# Tuning a minibinder against nucleotide reductase subunit C

The target is nucleotide reductase subunit C from Chatterjeevirus, or possibly one domain of it. The binder is an 89-residue minibinder.

Target sequence: MGHYDCKHCGEYGWFGACPEGQAKEARLLKKRKEEDKINAKIALDALKEQQDANGDICVEDLSDDFELIEEGKWKQVGKYQFSESIVKHKKTGTFWSIERERSGDWYSDWYYGEATVTRVTPVVRTVQVTTWEALNE

Starting binder sequence: GLEVEFPVLSEPQPPQKQKLMILRALVQLLEALEEAGRGADVSQTIELPSSITDAQKRELRDALDRAMSVEGKKQELIDVLERLVRAAQ

A model of the two together, with the target as the first chain:
Amino acid sequence: MGHYDCKHCGEYGWFGACPEGQAKEARLLKKRKEEDKINAKIALDALKEQQDANGDICVEDLSDDFELIEEGKWKQVGKYQFSESIVKHKKTGTFWSIERERSGDWYSDWYYGEATVTRVTPVVRTVQVTTWEALNE
Amino acid sequence: GLEVEFPVLSEPQPPQKQKLMILRALVQLLEALEEAGRGADVSQTIELPSSITDAQKRELRDALDRAMSVEGKKQELIDVLERLVRAAQ
Repeated sequence: MGHYDCKHCGEYGWFGACPEGQAKEARLLKKRKEEDKINAKIALDALKEQQDANGDICVEDLSDDFELIEEGKWKQVGKYQFSESIVKHKKTGTFWSIERERSGDWYSDWYYGEATVTRVTPVVRTVQVTTWEALNE
Repeated sequence: GLEVEFPVLSEPQPPQKQKLMILRALVQLLEALEEAGRGADVSQTIELPSSITDAQKRELRDALDRAMSVEGKKQELIDVLERLVRAAQ
């Protein structure tokens, strides 16, 4: 049976963390949550400045404050087209989904609606893929 | 096979966001139907805006079920979602 000393105070006999260590961890978590809220607001305000008069965000022509992570293709859905792109706000490191819609045709002006932005985060997942190869004899 | 759940959000959304949620749902459903048609097992959860009624949800479910059971019936699904988009405006 192995117990480590408290990682905050180093004293033997604290199974996990002492009350002082727990309080410190809680305070640091609260500070990080507050900092994240500030960063999200900064990035959201910057995204709103990218909106045109109709509220659309042209992901192909973003300011240098943003990095285009994934450019969504326009997909036909009935009489509308829909796309979803992923961008990064460089200064805050926050990631955002930009959902766009438009209506019209390829030979006339498009009508763009107001874009919707949503805070997102990268999630790495692994998948198993079966492939088939020739059997060498 | 294709399994889809349609949770309806409890918080209200602005009309434009409702429209975009419905359009996104249509994209996800059409892509899922294509993957299932190629023999993949597909399971998805597709959120619907809070304005979607139980009757509209049942209509959507029925159209999806018909699209899964009869090749080429995707147009009914598109028609249902376009009506939901118009209702959100």

The site lies mostly on β-strands. The target's V77, Y80 and F82 form a hydrophobic patch, accompanied by acidic E84, E99, E101 and E114 and basic K75 and K79. The binder meets this surface mainly with helix 1 and part of helix 3.

All structures and binding outcomes here come from computation, not from measurement. Each mutant is compared with the current lead, which at first is the starting design.

## 1. E31→Y

The binder's E31, on helix 1, forms a salt bridge with the target's K75. Can E31→Y be regarded as beneficial for engaging the target?

No, it is predicted to be detrimental. The mutant has no reliable bound pose, so any explanation is an inference, but a bulky aromatic ring may fit poorly beside that lysine.

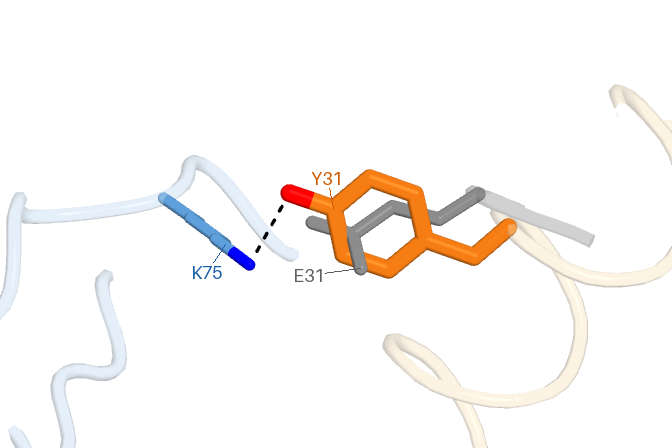
E31→Y beside the target's K75, with the old side chain in gray, the new one in orange and the target in blue. In every panel, a dashed line is a polar contact in that particular model; only those that persist from model to model count as bonds in the text.

## 2. E31→Q

Glutamine is about the size of the glutamate that pairs with the target's K75, but uncharged. If the E31→Q mutant were made, would it lose its grip?

No, its predicted grip stays about the same, and the current lead is kept. Q31 only grazes K75, and the binder's Q89 loses its hydrogen bond to the target's Y80. The salt bridge seems dispensable, which points to tyrosine's size or shape as the earlier problem.

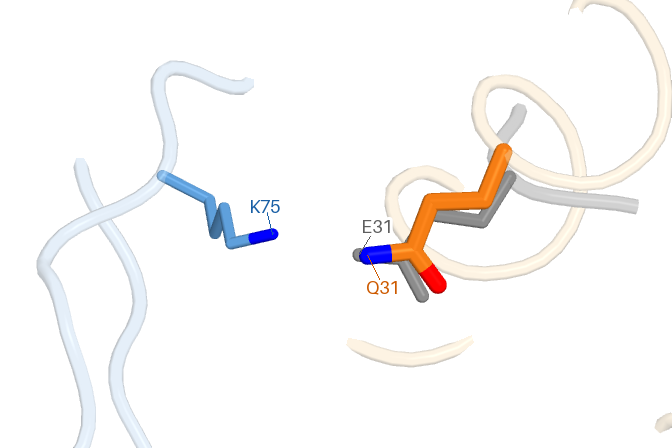
E31→Q with the target's K75.

## 3. K19→Y

On helix 1, the binder's K19 lies against the target's Y80 and E101 and forms a salt bridge with the latter. Is K19→Y likely to reinforce the interaction?

No, it is expected to undermine it. Where the tyrosine would sit is uncertain, but it cannot replace the positive charge that probably suits E101.

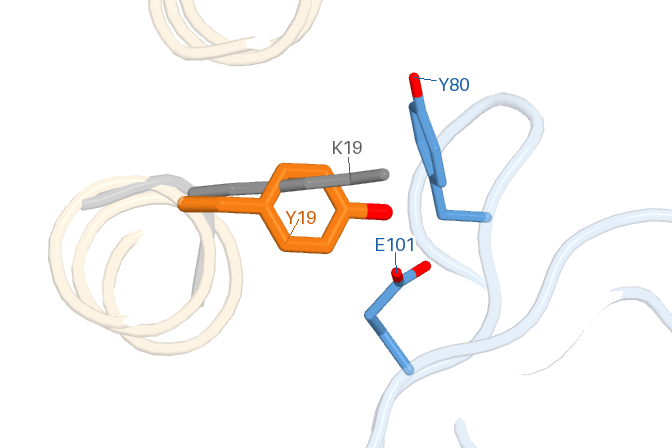
K19→Y laid onto the earlier design's pose, with the target's Y80 and E101.

## 4. R24→Y

The binder's R24, also on helix 1, rests on the target's F82 and forms salt bridges with E84 and E99. Would ordering R24→Y give you a better binder?

No, the prediction is a worse binder, with no dependable pose. Tyrosine could in principle stack against F82, but it would likely leave the neighboring glutamates without a countercharge.

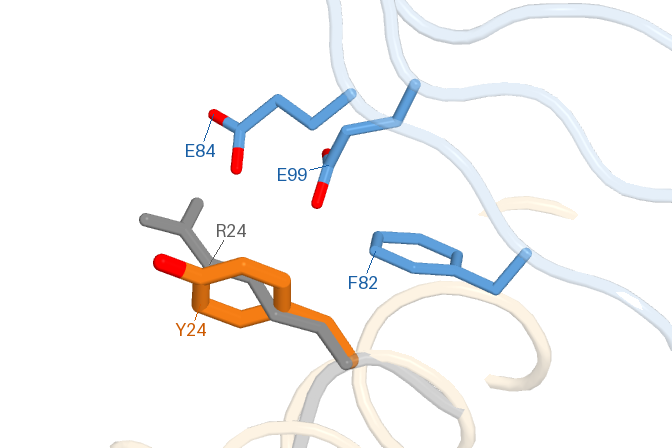
R24→Y laid onto the earlier design's pose, with the target's F82, E84 and E99.

## 5. K17→L

The binder's K17 leans from helix 1 against the target's T116. Does K17→L help the binder engage?

No, it hurts predicted binding, and the new contacts cannot be trusted. The old contact alone does not explain this. Perhaps lysine's flexibility or charge suits this largely acidic site better than a branched hydrocarbon does.

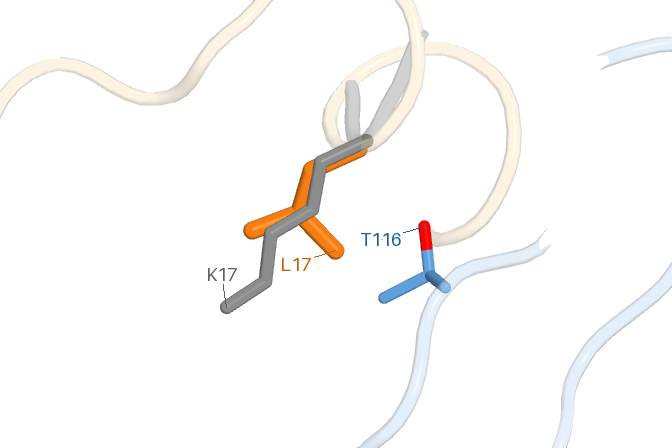
K17→L laid onto the earlier design's pose, with the target's T116.

## 6. Q16→K

On helix 1, the binder's Q16 hydrogen-bonds to the target's E101 and to the backbone of E114, and also nestles against E114. Would Q16→K loosen the binder's hold?

Yes, the modelled hold loosens, and no clear pose emerges. Lysine looks attractive near glutamates, but it only donates hydrogen bonds and may not reproduce the geometry of glutamine's amide.

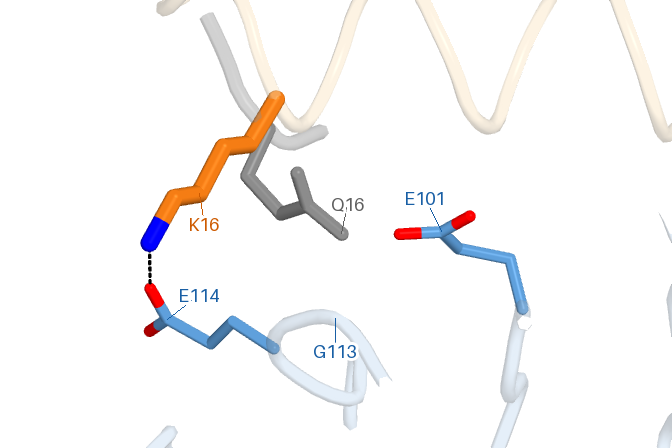
Q16→K with the target's E101, G113 and E114.

## 7. V27→L

The binder's V27, on helix 1, sits against the target's K75 and F82. Is V27→L likely to strengthen the interaction?

No, it is predicted to weaken it, leaving the binder's placement in doubt. Both residues are hydrophobic, so shape is the likely issue: leucine may reach too far for this space.

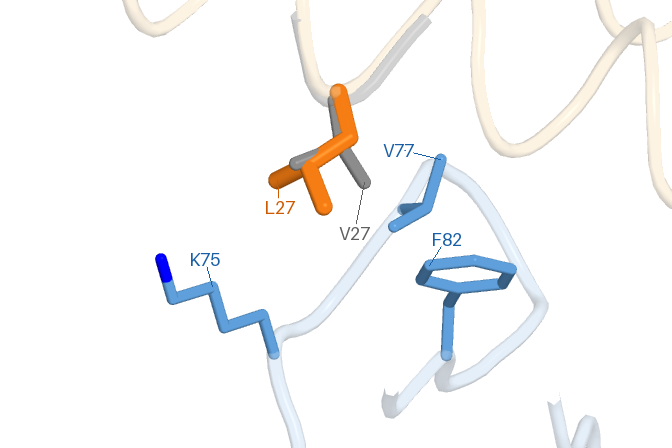
V27→L with the target's K75, V77 and F82.

## 8. V70→D

V70 lies in a binder loop and makes no consistent contact with the target. Would V70→D give you a better binder than the current lead?

Yes, a better binder is predicted, and this mutant becomes the current lead. D70 makes no consistent contact either, and the hydrogen bond from the binder's Q89 to the target's Y80 disappears. The contacts do not explain the gain, though aspartate may suit the loop better than valine.

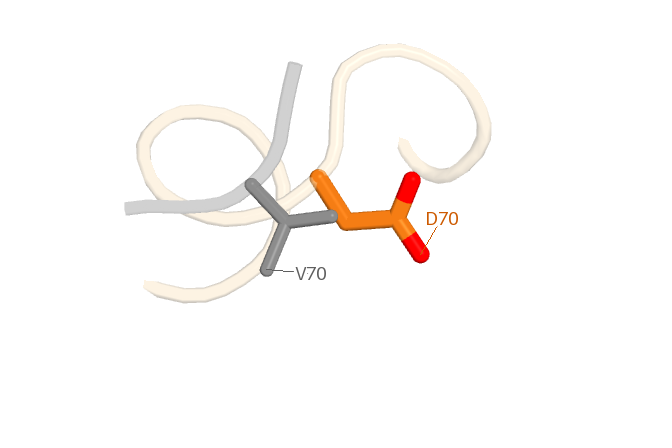
V70→D, with no target residue close enough to draw.

## 9. G72→A

The binder's G72, in helix 3, has no lasting contact with the target. Can G72→A, added to V70→D, be counted as beneficial?

No, it is inconsequential for predicted binding and is not kept. A72 also stays off the interface. Alanine generally favors helices more than glycine does, but no benefit shows here.

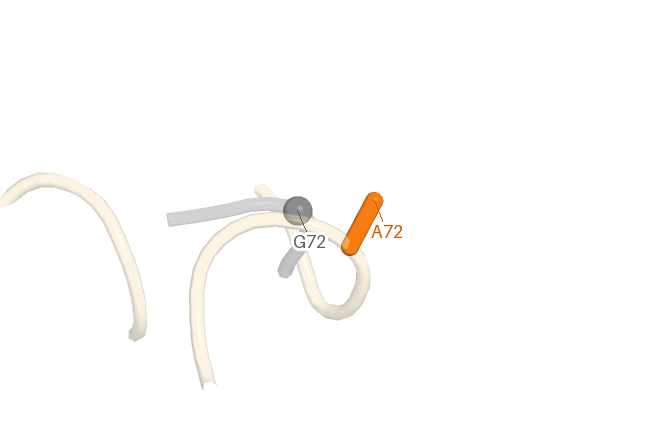
G72→A, with no target residue near enough to show.

## 10. E82→Q

On helix 3, the binder's E82 hydrogen-bonds to the backbone of K79 in a target loop. Would an E82→Q mutant lose grip on the target?

Yes, its predicted grip loosens sharply, and it has no convincing pose. Since size barely changes, the carboxylate probably matters, either as a stronger hydrogen-bond acceptor or by offsetting the like charges of the target's K79 and the binder's R86.

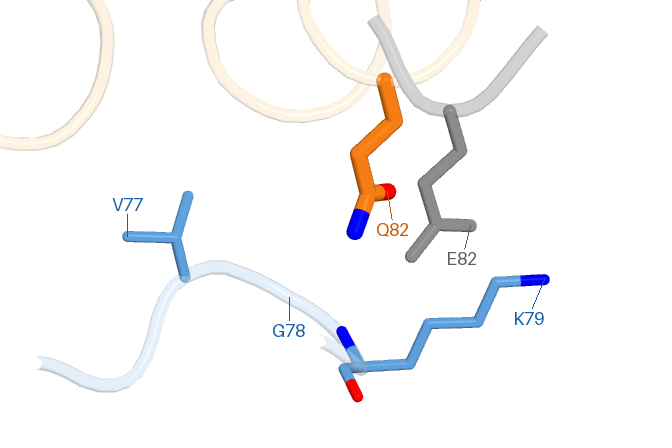
E82→Q with the target's V77, G78 and K79.

## 11. K19→Y with D70 in place

In the current lead, the binder's K19 still contacts the target's Y80 and pairs with E101. Is K19→Y likely to reinforce the interaction in this background?

No, it is predicted to undermine it severely, again without a trustworthy pose. The repeated loss supports the idea that this position needs lysine's charge, its slender shape or both.

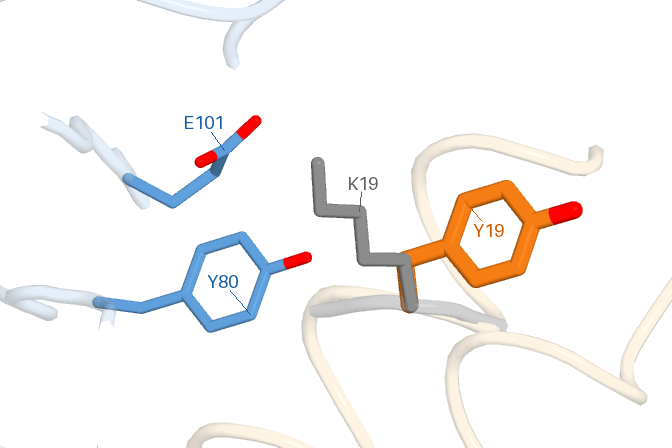
K19→Y overlaid on the earlier design's pose, with the target's Y80 and E101.

## 12. E82→Y

Tyrosine would put a ring and a hydroxyl where the binder's E82 bonds to the backbone of the target's K79. Would ordering E82→Y get you a better binder?

No, the computed result is a far worse one, with its placement unresolved. Tyrosine and glutamine differ greatly in shape but both remove the negative charge, making that the likeliest shared cause.

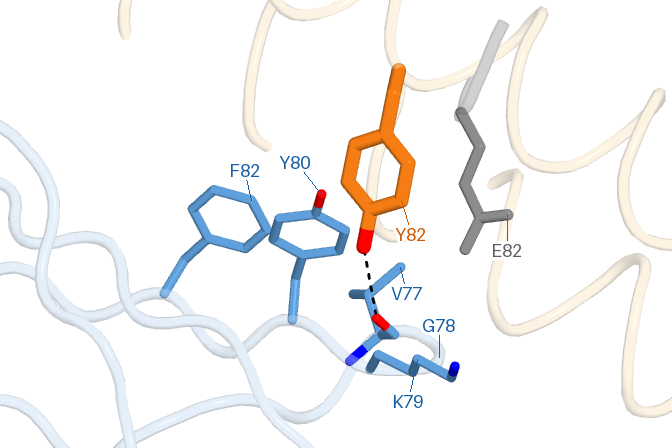
E82→Y with the target's V77, G78, K79, Y80 and F82.

## 13. E31→Y with D70 in place

The binder's E31 retains its salt bridge to the target's K75. Can E31→Y be regarded as helpful in the current lead?

No, it is predicted to be highly detrimental, and no firm contacts can be assigned. Because glutamine is tolerated here in the starting design, the ring remains a better suspect than the missing charge.

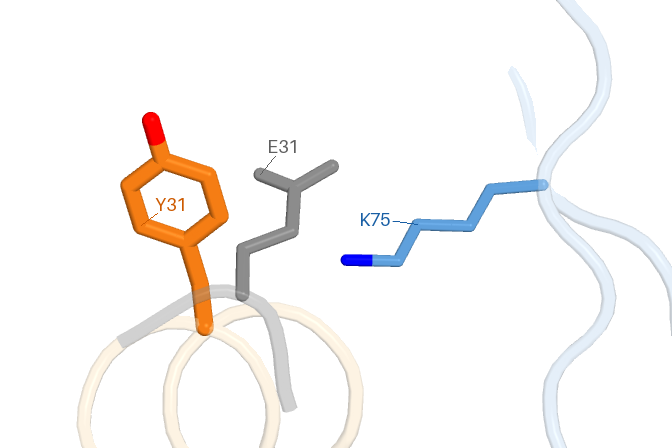
E31→Y next to the target's K75.

## 14. I78→R

The binder's I78, on helix 3, just brushes the target's G78. If I78→R were made, would the binder's grip slip?

Yes, the modelled grip is far looser, with no settled pose. So light a contact hardly explains the loss. Arginine may crowd the target's loop, or isoleucine may be supporting the binder's own fold.

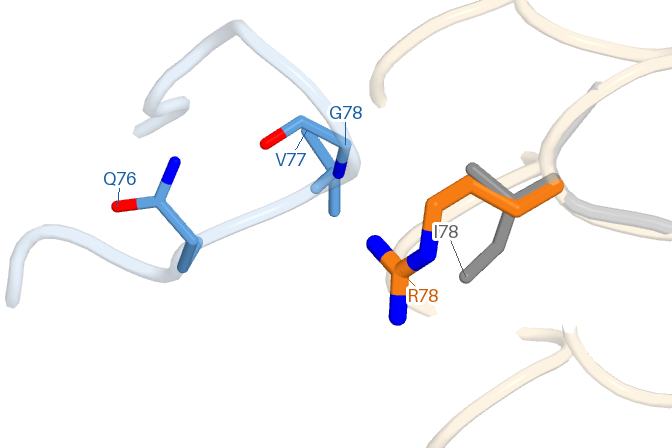
I78→R laid onto the earlier design's pose, with the target's Q76, V77 and G78.

## 15. A88→V

A88 sits at the end of the binder's helix 3, without a persistent target contact. Is the interaction likely to be reinforced by A88→V?

Yes, it is predicted to be reinforced, and A88→V joins V70→D in the current lead. V88 has no persistent target contact either, so the interface offers no explanation. The larger side chain might improve packing within the binder.

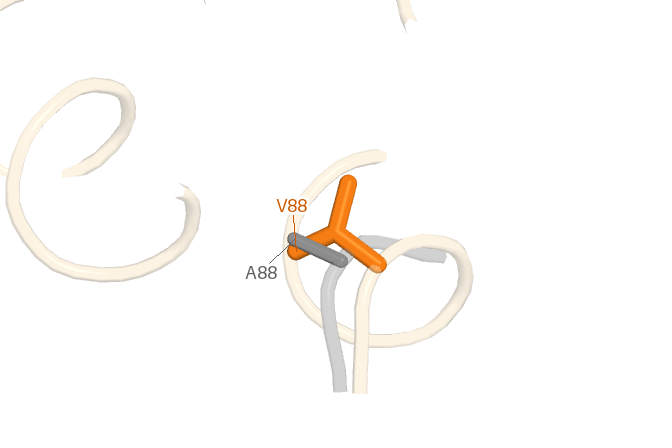
A88→V, with no target residue close enough to draw.

## 16. Q16→M

The binder's Q16 still hydrogen-bonds to the target's E101 and the backbone of E114. Would Q16→M deliver a better binder than you have now?

No, a much worse binder is expected, and its pose is unreliable. Methionine has a similar length but no amide. Together with the lysine result, this suggests that glutamine's particular hydrogen bonds matter.

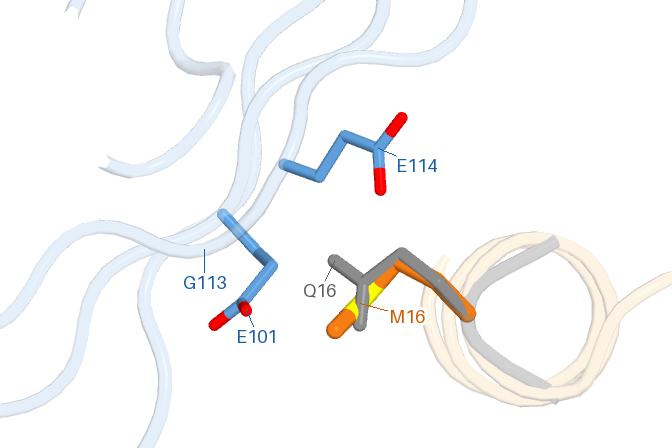
Q16→M laid onto the earlier design's pose, with the target's E101, G113 and E114.

## 17. G72→A with D70 and V88 in place

The binder's G72 still has no regular partner on the target. Does G72→A benefit engagement in this background?

No, predicted binding is about the same, and the current lead keeps its glycine. A72 gains no regular partner, so this position seems to accept either small residue.

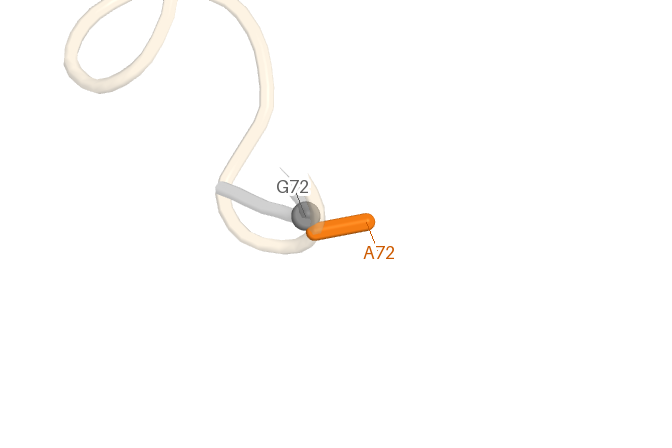
G72→A, with no target residue within drawing range.

## 18. L26→G

On helix 1, the binder's L26 presses against the target's V77. Would an L26→G mutant lose its grip on the target?

No, its predicted grip tightens greatly, and the substitution is kept. G26 only skims V77, and the binder's V27 loses a contact it had with that residue. Meanwhile, on helix 3, L81 now meets the target's V77 and E82 meets the target's Y80. Removing the leucine may let helix 3 settle closer, outweighing glycine's usual cost in a helix.

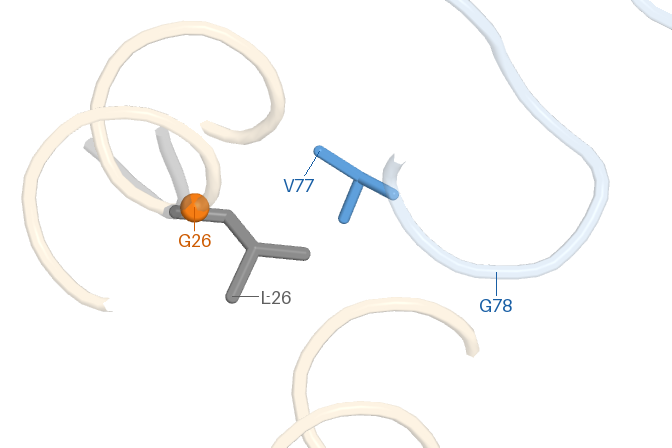
L26→G with the target's V77 and G78.

## The resulting design

The best design overall carries L26→G, V70→D and A88→V. It is predicted to bind far better than the start, and its interface is modelled with confidence.

Final binder sequence: GLEVEFPVLSEPQPPQKQKLMILRAGVQLLEALEEAGRGADVSQTIELPSSITDAQKRELRDALDRAMSDEGKKQELIDVLERLVRAVQ

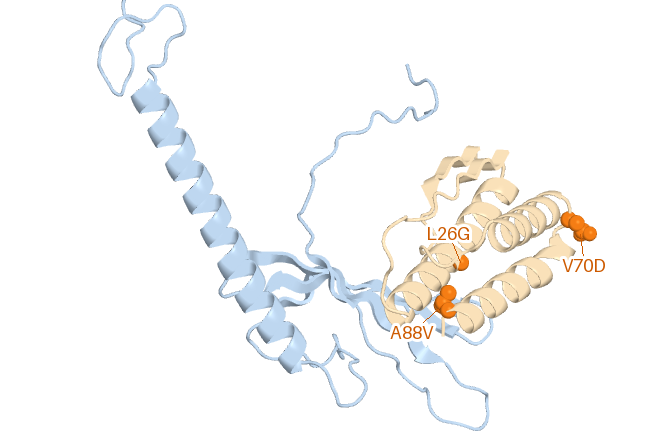
The whole final complex, with the target in pale blue, the binder in pale orange and the side chains that differ from the start as orange spheres.

## What this target wants from a binder

The predictions favor a helix that matches both the hydrophobic patch and its acidic neighbors. The binder's L20 and L23 cover the target's F82 and surrounding residues, though neither is varied here. Around them, the preferred binder residues are a hydrogen-bonding glutamine at 16, lysines at 17 and 19, arginine at 24 and a compact valine at 27. Position 31 accepts glutamate or glutamine.

On helix 3, the predictions favor glutamate at 82 for the backbone of the target's K79, and isoleucine over arginine at 78. The binder's L81 and V85 contact the target's V77 and Y80, respectively, and glycine at binder position 26 appears to leave room for this helix. Away from the interface, aspartate at 70 and valine at 88 are favored for less certain reasons.

The predictions argue against tyrosine at binder positions 19, 24, 31 and 82, leucine at 17, 26 and 27, and giving up either the amide at 16 or the negative charge at 82.